The target was a DUF2141 domain-containing protein from Caulobacteraceae.

Target sequence: MLKTLSLAVAMTLSATGAAAAELTLEFPEVGGGGQVSIAVFDNGEGWLRRTRPVWAETRAVGAGPIRVTRDLPPGAYAVMAYHDRNANGRLDTLPVGLPTEAYGFSNNSRGLFGPPAWRQAAFQLTGSGARQLIRLR

Starting nanobody, numbered sequentially along the chain: QVQLAETGGGLVQPGGARTLSCAASESISSFDGLGWYRQAPGKPRELVAEIALFGRLNYGDSLKGRFTISRDNAANTVNLQMNNLAPEDTALYYCNAKRYYFGTATNYWGQGTQVTVSS

The predicted pose of the binder on its target:
């Protein structure tokens, strides 16, 4: 009669599944070929140092907007992305705040002397999901 | 299989300089992070310098601006310039490369090159 242990395991799996929410990122009309490099961070230190993103992806630029979707736990996130127009994989010295290629950040935020601070770029992913439209400029 | 090969180690006198180089079996442009770490006997491995996402340069706190990381795409190498070396810089220096795949990080390590600063 202890086969109700499978019920407890099922409840555990249900709780794990309920912890994910859908994040959608959209980059309208990038154009010009190359690729878009995307990184998503869940904390301010990683944002500042550009390390340990929870999600990083490169997408080829096609005929239309780029749309990517990922399931992540609810919480605070921030996104940075840039358009590598020549797709050479070279991150030629983007000076803090002075890139040679188009870039963008969540909330379409901008910093005075470089990328915006975490608090400017951060947004909440709730159980109902989140959508970020990010313009690369 | 990604392979990283360090060169440039050896014996150095105090106050001296040395350049370490790391050659990769794949284009260094294909990695999301490139860096140098070191481990002295009896101590944990520590960050020396890295080129993080979007070209961000990060350095270890104990290095006091004496070390500079750079990449050479033509030679396909990641280089560490070390200046004003002291005995506490004696360590095995490791090249590291990173790729991120959908919430997962893969680290690639070289076998290390020894730098020994005579006392």
């Amino acid at each position: 009669m202890l086969k109700t242990l499978s019920l407890a395991v099922a409840m555990t799996l249900s709780a794990t599944g309920a912890a994910a929410a859908e994040l959608t990122l959209e980059f309208p009309e990038v154009g010009g070929g190359g690729q878009v490099s995307i990184a998503v961070f869940d904390n301010g230190e990683g944002w500042l140092r550009r390390t340990r993103p929870v999600w990083a992806e490169t997408r080829a630029v096609g005929a239309g907007p780029i749309r990517v979707t990922r399931d992540l736990p609810p919480g605070a996130y921030a996104v940075m992305a840039y358009h590598d127009r020549n797709a050479n994989g070279r991150l030629d010295t983007l000076p803090v705040g002075l890139p040679t290629e188009a870039y963008g950040f969540s909330n379409n935020s901008r910093g005075l002397f470089g990328p915006p601070a975490w608090r400017q770029a951060a947004f909440q992913l709730t159980g109902s999901g989140a959508r970020q439209l990010i313009r690369l400029r | 299989q990604v392979q990283l090969a360090e060169t440039g180690g050896g014996l150095v006198q105090p106050g001296g300089a040395r350049t370490l180089s790391c050659a990769a079996s794949e284009s260094i442009s294909s990695f999301d992070g490139l860096g140098w770490y070191r481990q002295a006997p009896g101590k944990p491995r520590e960050l020396v310098a890295e080129i993080a996402l979007f070209g961000r340069l990060n350095y270890g706190d104990s290095l006091k601006g004496r070390f500079t990381i750079s990449r050479d795409n033509a030679a396909n190498t990641v280089n560490l310039q070390m200046n004003n070396l002291a005995p506490e810089d004696t360590a095995l220096y490791y090249c590291n490369a990173k790729r991120y795949y959908f919430g997962t990080a893969t680290n690639y390590w070289g076998q290390g090159t020894q730098v020994t600063v005579s006392s």

All structures and binding effects described here came from computation, and none was measured.

The first round changed the nanobody's Leu53 to Asn. This CDR2 leucine lay against the target's Phe41, Arg50 and Pro53, with a main-chain hydrogen bond to Arg50. The modelled interface deteriorated sharply, and the starting design remained the template. No reliable binding mode emerged, probably because a polar amide was a poor replacement among ring faces and the aliphatic stem of an arginine.

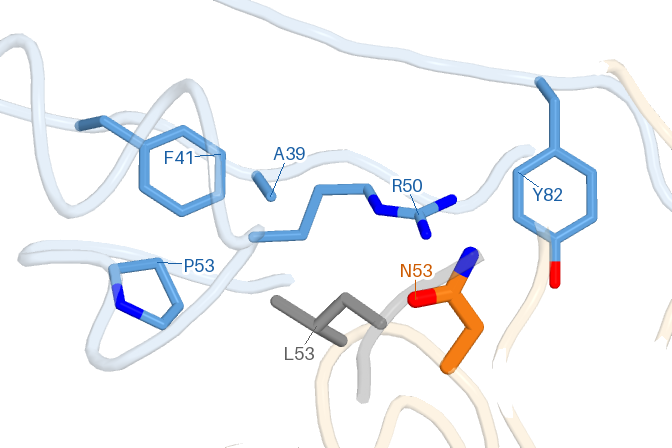
Leu53 to Asn near the target's Phe41, Arg50 and Pro53, with the old side chain gray, the new one orange and target residues blue. Only one of the repeated predictions is pictured each time, with dashes for its possible hydrogen bonds; some don't hold up in repeat predictions, and the text doesn't count them.

Next came Tyr59 to Met, at a CDR2 position that only grazed the target's Arg49. The result was a severe deterioration of the modelled interface, with no dependable placement of the nanobody. So marginal a contact could not explain this, although the tyrosine may have supported the nanobody's own structure.

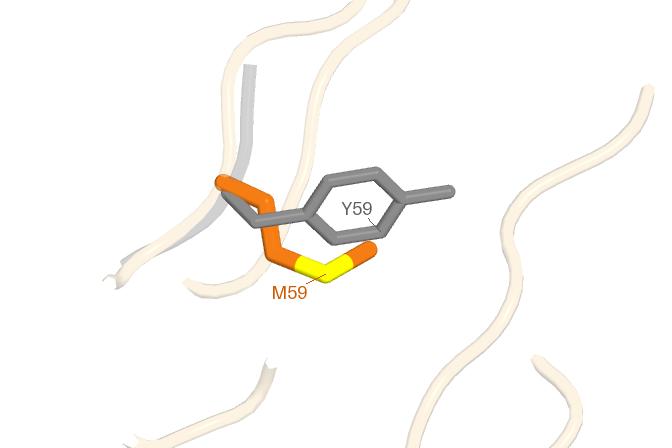
Tyr59 to Met, overlaid on the earlier pose, with no target residue close enough to draw.

Round three substituted Tyr100 to Leu in CDR3. The tyrosine rested on the target's Arg52 and Pro53 and hydrogen-bonded to the Arg52 backbone. Here the modelled interface deteriorated badly. The complex could not be placed with confidence, plausibly because leucine offered neither a flat ring nor a hydroxyl.

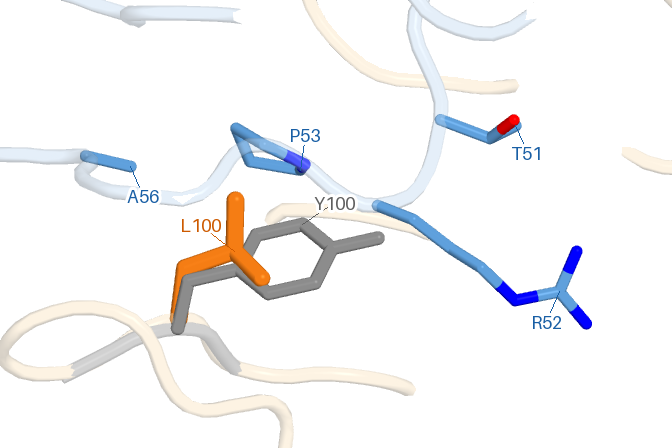
Tyr100 to Leu, overlaid on the earlier pose, beside the target's Arg52 and Pro53.

Round four changed Gly55 to Asn, where the CDR2 glycine had made no consistent contact. The modelled interface improved, and this variant became the template. Asn55 hydrogen-bonded to the backbone of the target's Gly89 and leaned on Arg90, so the gain probably came from reaching an additional target loop.

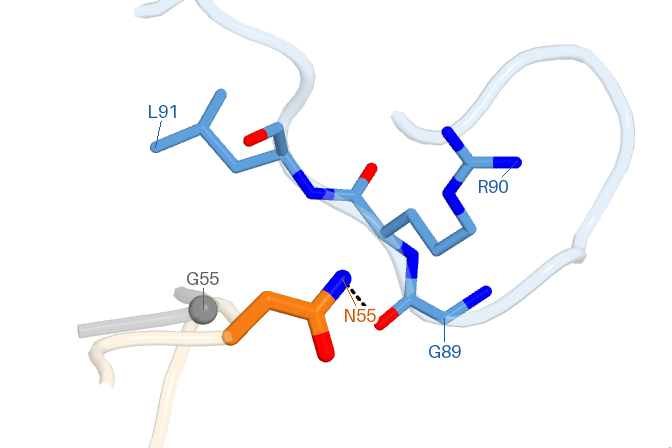
Gly55 to Asn beside the target's Gly89, Arg90 and Leu91.

Phe102 to Glu followed, replacing a CDR3 ring that lay against the target's Arg70. The modelled interface was essentially unchanged, and the template kept its phenylalanine. Glu102 formed a salt bridge with Arg70, which apparently just repaid the lost ring contact and the cost of desolvating the charges.

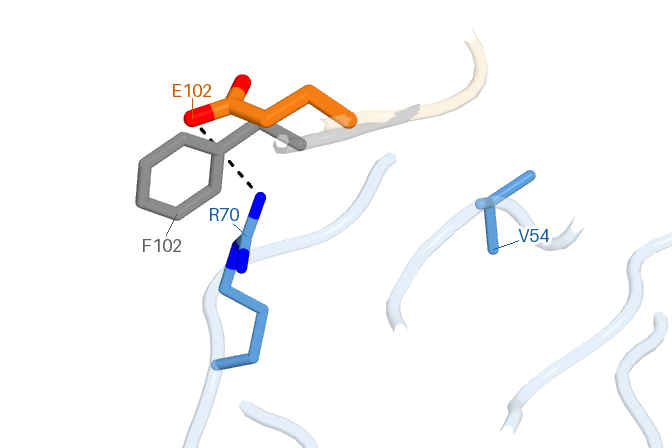
Phe102 to Glu near the target's Val54 and Arg70.

Round six tried Tyr100 to Leu on the Asn55 template, again removing the contacts with the target's Arg52 and Pro53. The modelled interface deteriorated steeply. No reliable pose was found, suggesting that Asn55 could not compensate for the missing tyrosine.

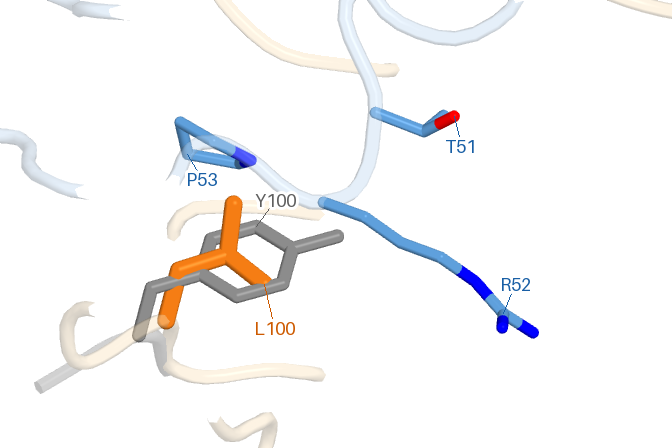
Tyr100 to Leu, overlaid on the earlier pose, near the target's Thr51, Arg52 and Pro53.

In round seven the substitution was Leu53 to Trp, where the leucine touched the target's Arg50 and Pro53. A large deterioration of the modelled interface followed. The tryptophan kept the main-chain bond and contact with Arg50, but left Pro53 for the target's Ser37, Ile38, Ala39, Met80 and Tyr82, largely the patch used by the nanobody's Phe54. Phe54 in turn lost Ala39 and picked up the target's Tyr103, Phe105 and Pro115. The bulky indole seemed to have pushed its neighbour out of place, so additional contacts did not mean a better fit.

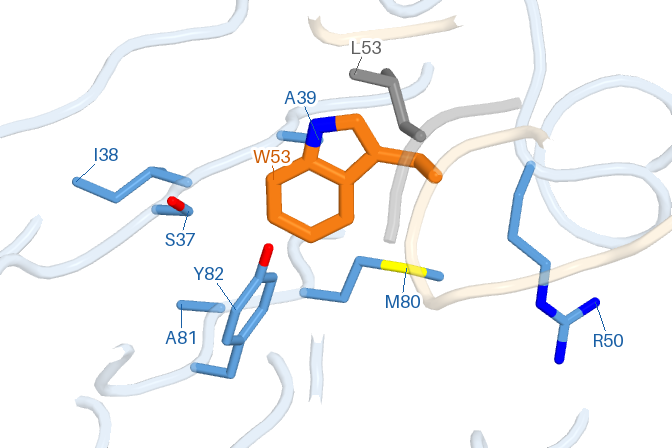
Leu53 to Trp among the target's Ser37, Ile38, Ala39, Arg50, Met80 and Tyr82.

Round eight combined Phe54 to His with Asn58 to Phe, both in CDR2. Phe54 sat among the target's Ser37, Ala39, Arg50, Met80, Tyr82 and Leu91, while Asn58 touched Arg49 and hydrogen-bonded to its backbone. Together they made the modelled interface deteriorate drastically, leaving no trustworthy pose. Either a more polar ring in a largely apolar site or the loss of the amide could have been responsible.

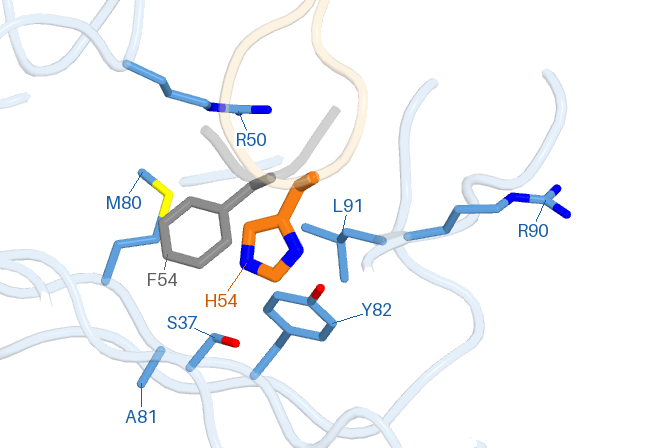
Phe54 to His, overlaid on the earlier pose, near the target's Ser37, Met80, Tyr82 and Leu91.

Asn58 to Arg was then tried alone, replacing the amide bonded to the target's Arg49 backbone. The modelled interface deteriorated heavily, and the binding mode became uncertain. A short amide was probably needed to reach that backbone, and a positive charge beside Arg49 may have added to the penalty.

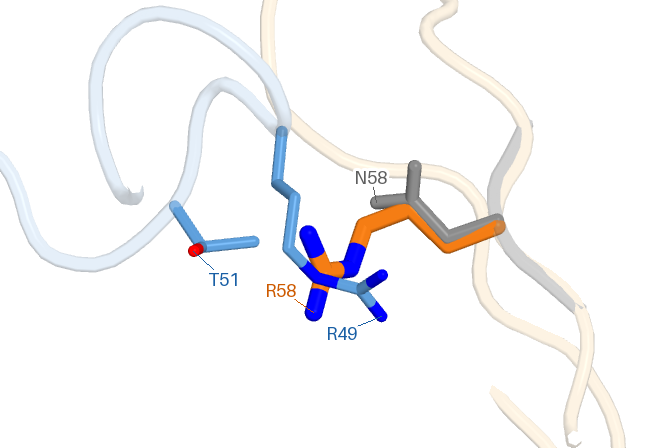
Asn58 to Arg, overlaid on the earlier pose, beside the target's Arg49 and Thr51.

Round ten changed Phe54 to Tyr, adding a hydroxyl to the ring seated by the target's Ala39, Met80 and Tyr82. Again the modelled interface deteriorated greatly, with no convincing pose. The site likely had neither room nor a suitable partner for a polar group, which would also fit the histidine variant.

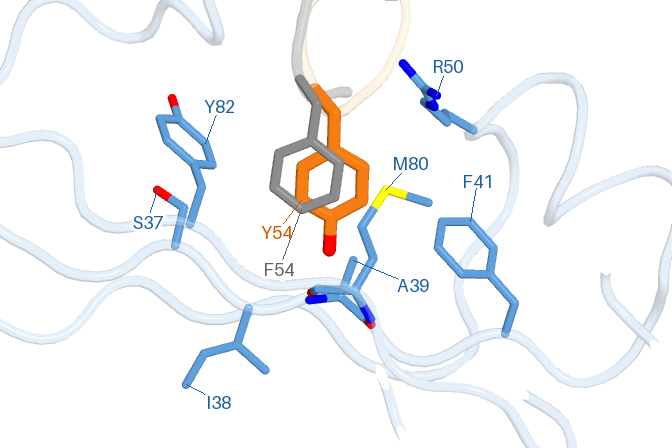
Phe54 to Tyr, overlaid on the earlier pose, near the target's Ser37, Ala39, Met80 and Tyr82.

Round eleven substituted Ala52 to Glu, at a CDR2 methyl group touching the target's Arg50. The modelled interface deteriorated severely. No reliable complex was obtained despite the complementary charge, which suggested that space mattered more here than electrostatics.

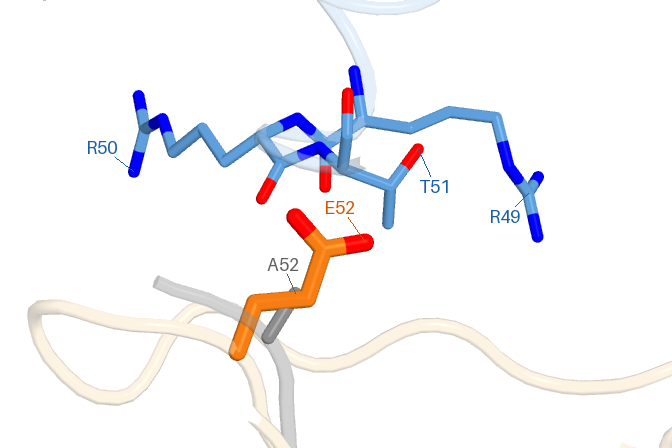
Ala52 to Glu, overlaid on the earlier pose, beside the target's Arg49, Arg50 and Thr51.

The next round paired Ala52 to Lys with Asn58 to Leu, altering the contact with the target's Arg50 and the hydrogen bond to Arg49. This too brought a major deterioration of the modelled interface and an unresolved pose. The blame could not be divided, but lysine was long, like glutamate, and leucine had no side-chain group for hydrogen bonding.

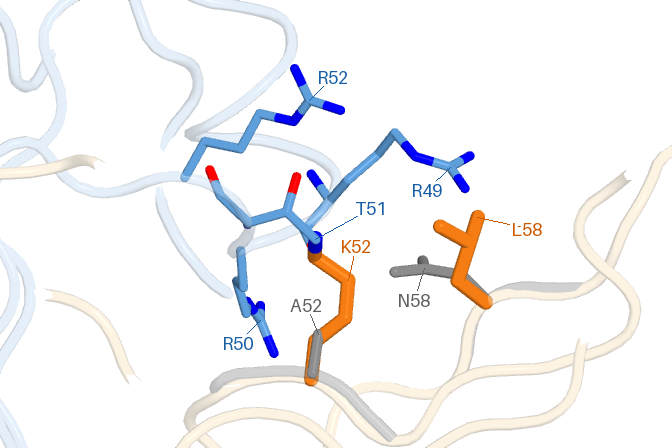
Ala52 to Lys and Asn58 to Leu, overlaid on the earlier pose, near the target's Arg49 and Arg50.

Round thirteen changed Arg56 to Tyr. This CDR2 arginine lay along the target's Arg49 and Arg50, its charge close to that of Arg50. The modelled interface held roughly steady, and the substitution was not retained. Tyr56 touched both arginines without the repulsion, but the nanobody's Tyr100 lost its bond to the target's Arg52 backbone, perhaps cancelling any benefit.

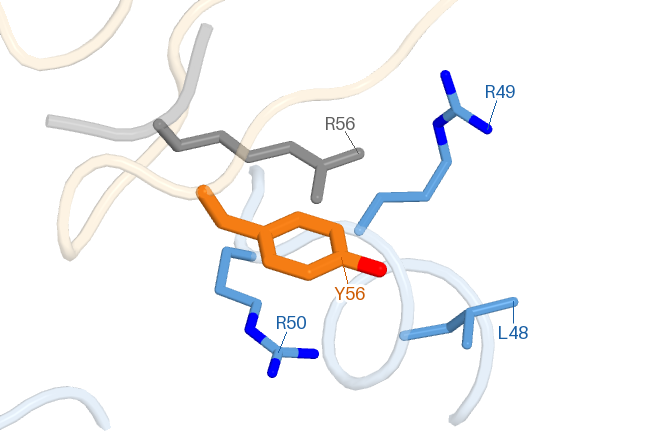
Arg56 to Tyr near the target's Leu48, Arg49 and Arg50.

Leu53 to Lys and Arg56 to Ile came together in round fourteen, replacing the residues that met the target's Arg50 and Pro53, and Arg49 and Arg50, respectively. The modelled interface deteriorated profoundly, and no pose was dependable. Given the earlier sensitivity of the leucine, a charge in its apolar seat was the likelier cause, though isoleucine was never tested alone.

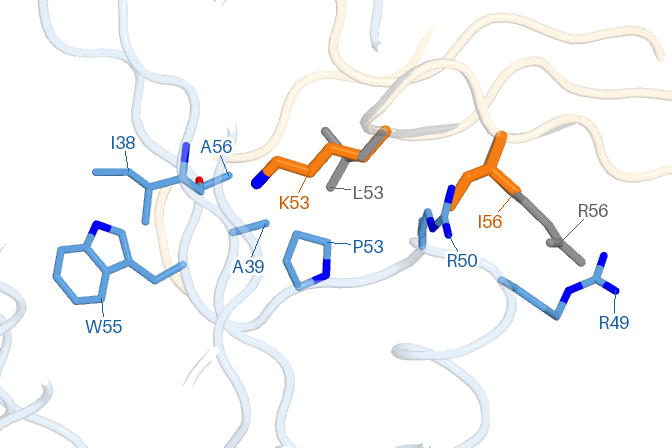
Leu53 to Lys and Arg56 to Ile, overlaid on the earlier pose, near the target's Arg49, Arg50 and Pro53.

Round fifteen substituted Tyr101 to Lys, at a CDR3 position with no persistent target contact. The modelled interface improved, and Lys101 joined Asn55 in the template. The lysine made no lasting contact either, so the contacts left the gain unexplained.

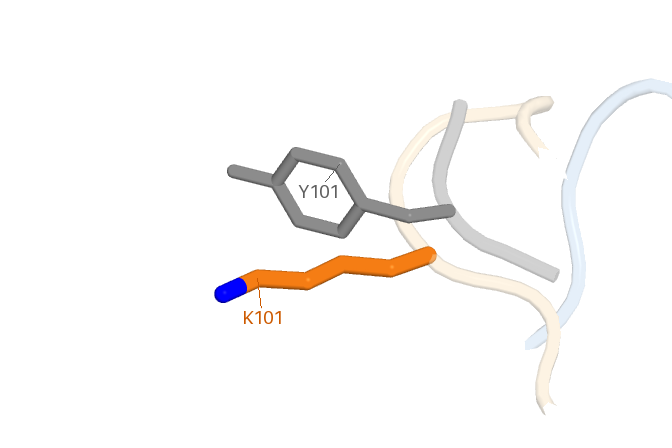
Tyr101 to Lys, with no target residue close enough to draw.

Leu53 to Val then shortened the side chain touching the target's Arg50 and Pro53. The modelled interface deteriorated, though less than with the other replacements there, and leucine stayed. Valine preserved both contacts and the main-chain bond, while the nanobody's Phe54 lost the target's Arg50 and gained Ile38. Apolar character apparently sustained the pose, but the smaller side chain probably filled the space less well.

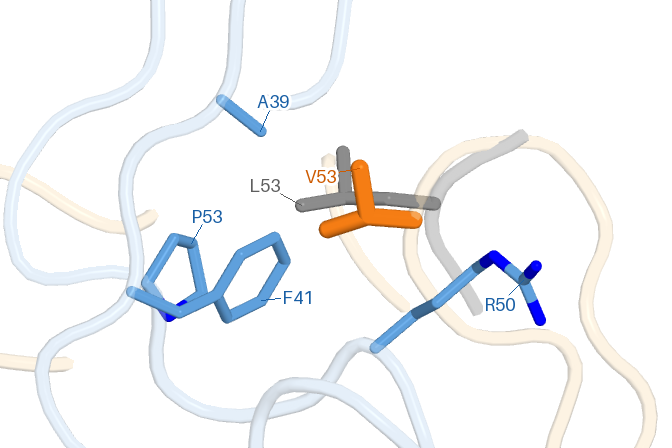
Leu53 to Val near the target's Ala39, Phe41, Arg50 and Pro53.

Round seventeen combined Tyr100 to Ile with Phe102 to Val, removing the rings on the target's Arg52 and Pro53 and on Arg70. The modelled interface deteriorated sharply, with no credible binding mode. Losing Tyr100 could have sufficed, judging by the leucine variants, but the valine's share was unknown.

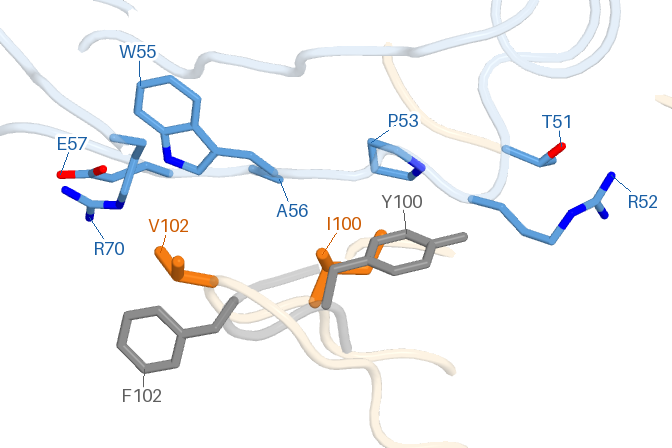
Tyr100 to Ile and Phe102 to Val, overlaid on the earlier pose, near the target's Arg52, Pro53 and Arg70.

Round eighteen made two CDR3 substitutions, Lys98 to Arg and Gly103 to Arg. The lysine had no regular target contact, and the glycine made a main-chain hydrogen bond with the target's Val54. The modelled interface improved, and both entered the template. Arg103 kept that bond and lay against the target's Leu72 and Pro73, and the nanobody's Phe102 also reached Leu72. Arg98 stayed clear of the target. The wider contact was a plausible explanation, but neither substitution was tested separately.

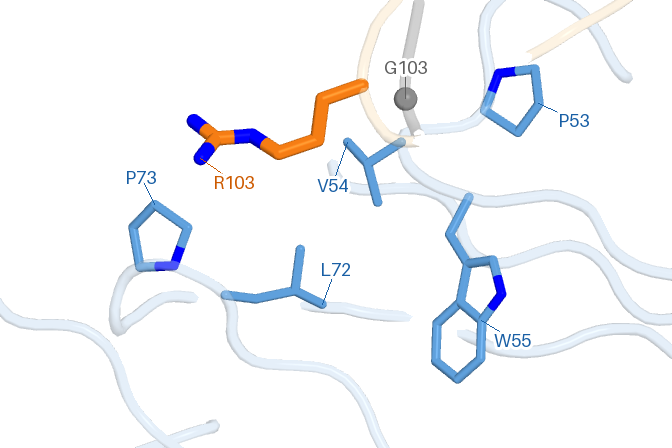
Gly103 to Arg near the target's Val54, Leu72 and Pro73.

That variant was the best overall, carrying Asn55, Arg98, Lys101 and Arg103, and its confidently modelled interface was greatly improved over the start. The contacts first seen for Asn55 were no longer evident, so its eventual role was uncertain.

Final sequence: QVQLAETGGGLVQPGGARTLSCAASESISSFDGLGWYRQAPGKPRELVAEIALFNRLNYGDSLKGRFTISRDNAANTVNLQMNNLAPEDTALYYCNARRYKFRTATNYWGQGTQVTVSS

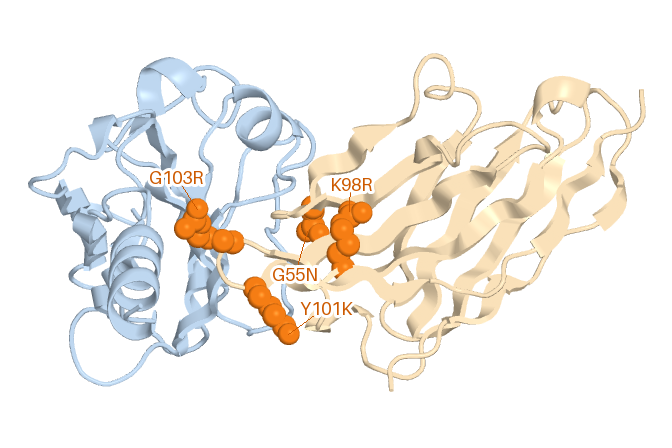
The final complex, with the target pale blue, the nanobody pale orange and the side chains that differ from the start as orange spheres.

The predictions favoured a binder that gripped the target's stretch from Arg49 to Val54 through backbone hydrogen bonds and closely fitted side chains. In CDR2, that meant a small residue at 52, leucine at 53, an unsubstituted phenyl ring at 54 against the target's Ala39, Met80 and Tyr82, and asparagine at 58 for the Arg49 backbone. Tyr59 was also worth keeping, for unclear reasons. In CDR3, they favoured tyrosine at 100 on the target's Arg52 and Pro53, and a main-chain bond from 103 to Val54, possibly helped by a long side chain reaching Leu72 and Pro73.

Binder positions 56 and 102 each tolerated a different chemistry, and the gains arose at positions whose side chains had contributed no steady contact. The changes to avoid were extra bulk at 52 or 53, polar groups at 53 or 54, and loss of Asn58 or Tyr100. Although the target's surface was rich in arginine, neither glutamate tried improved the predicted binding.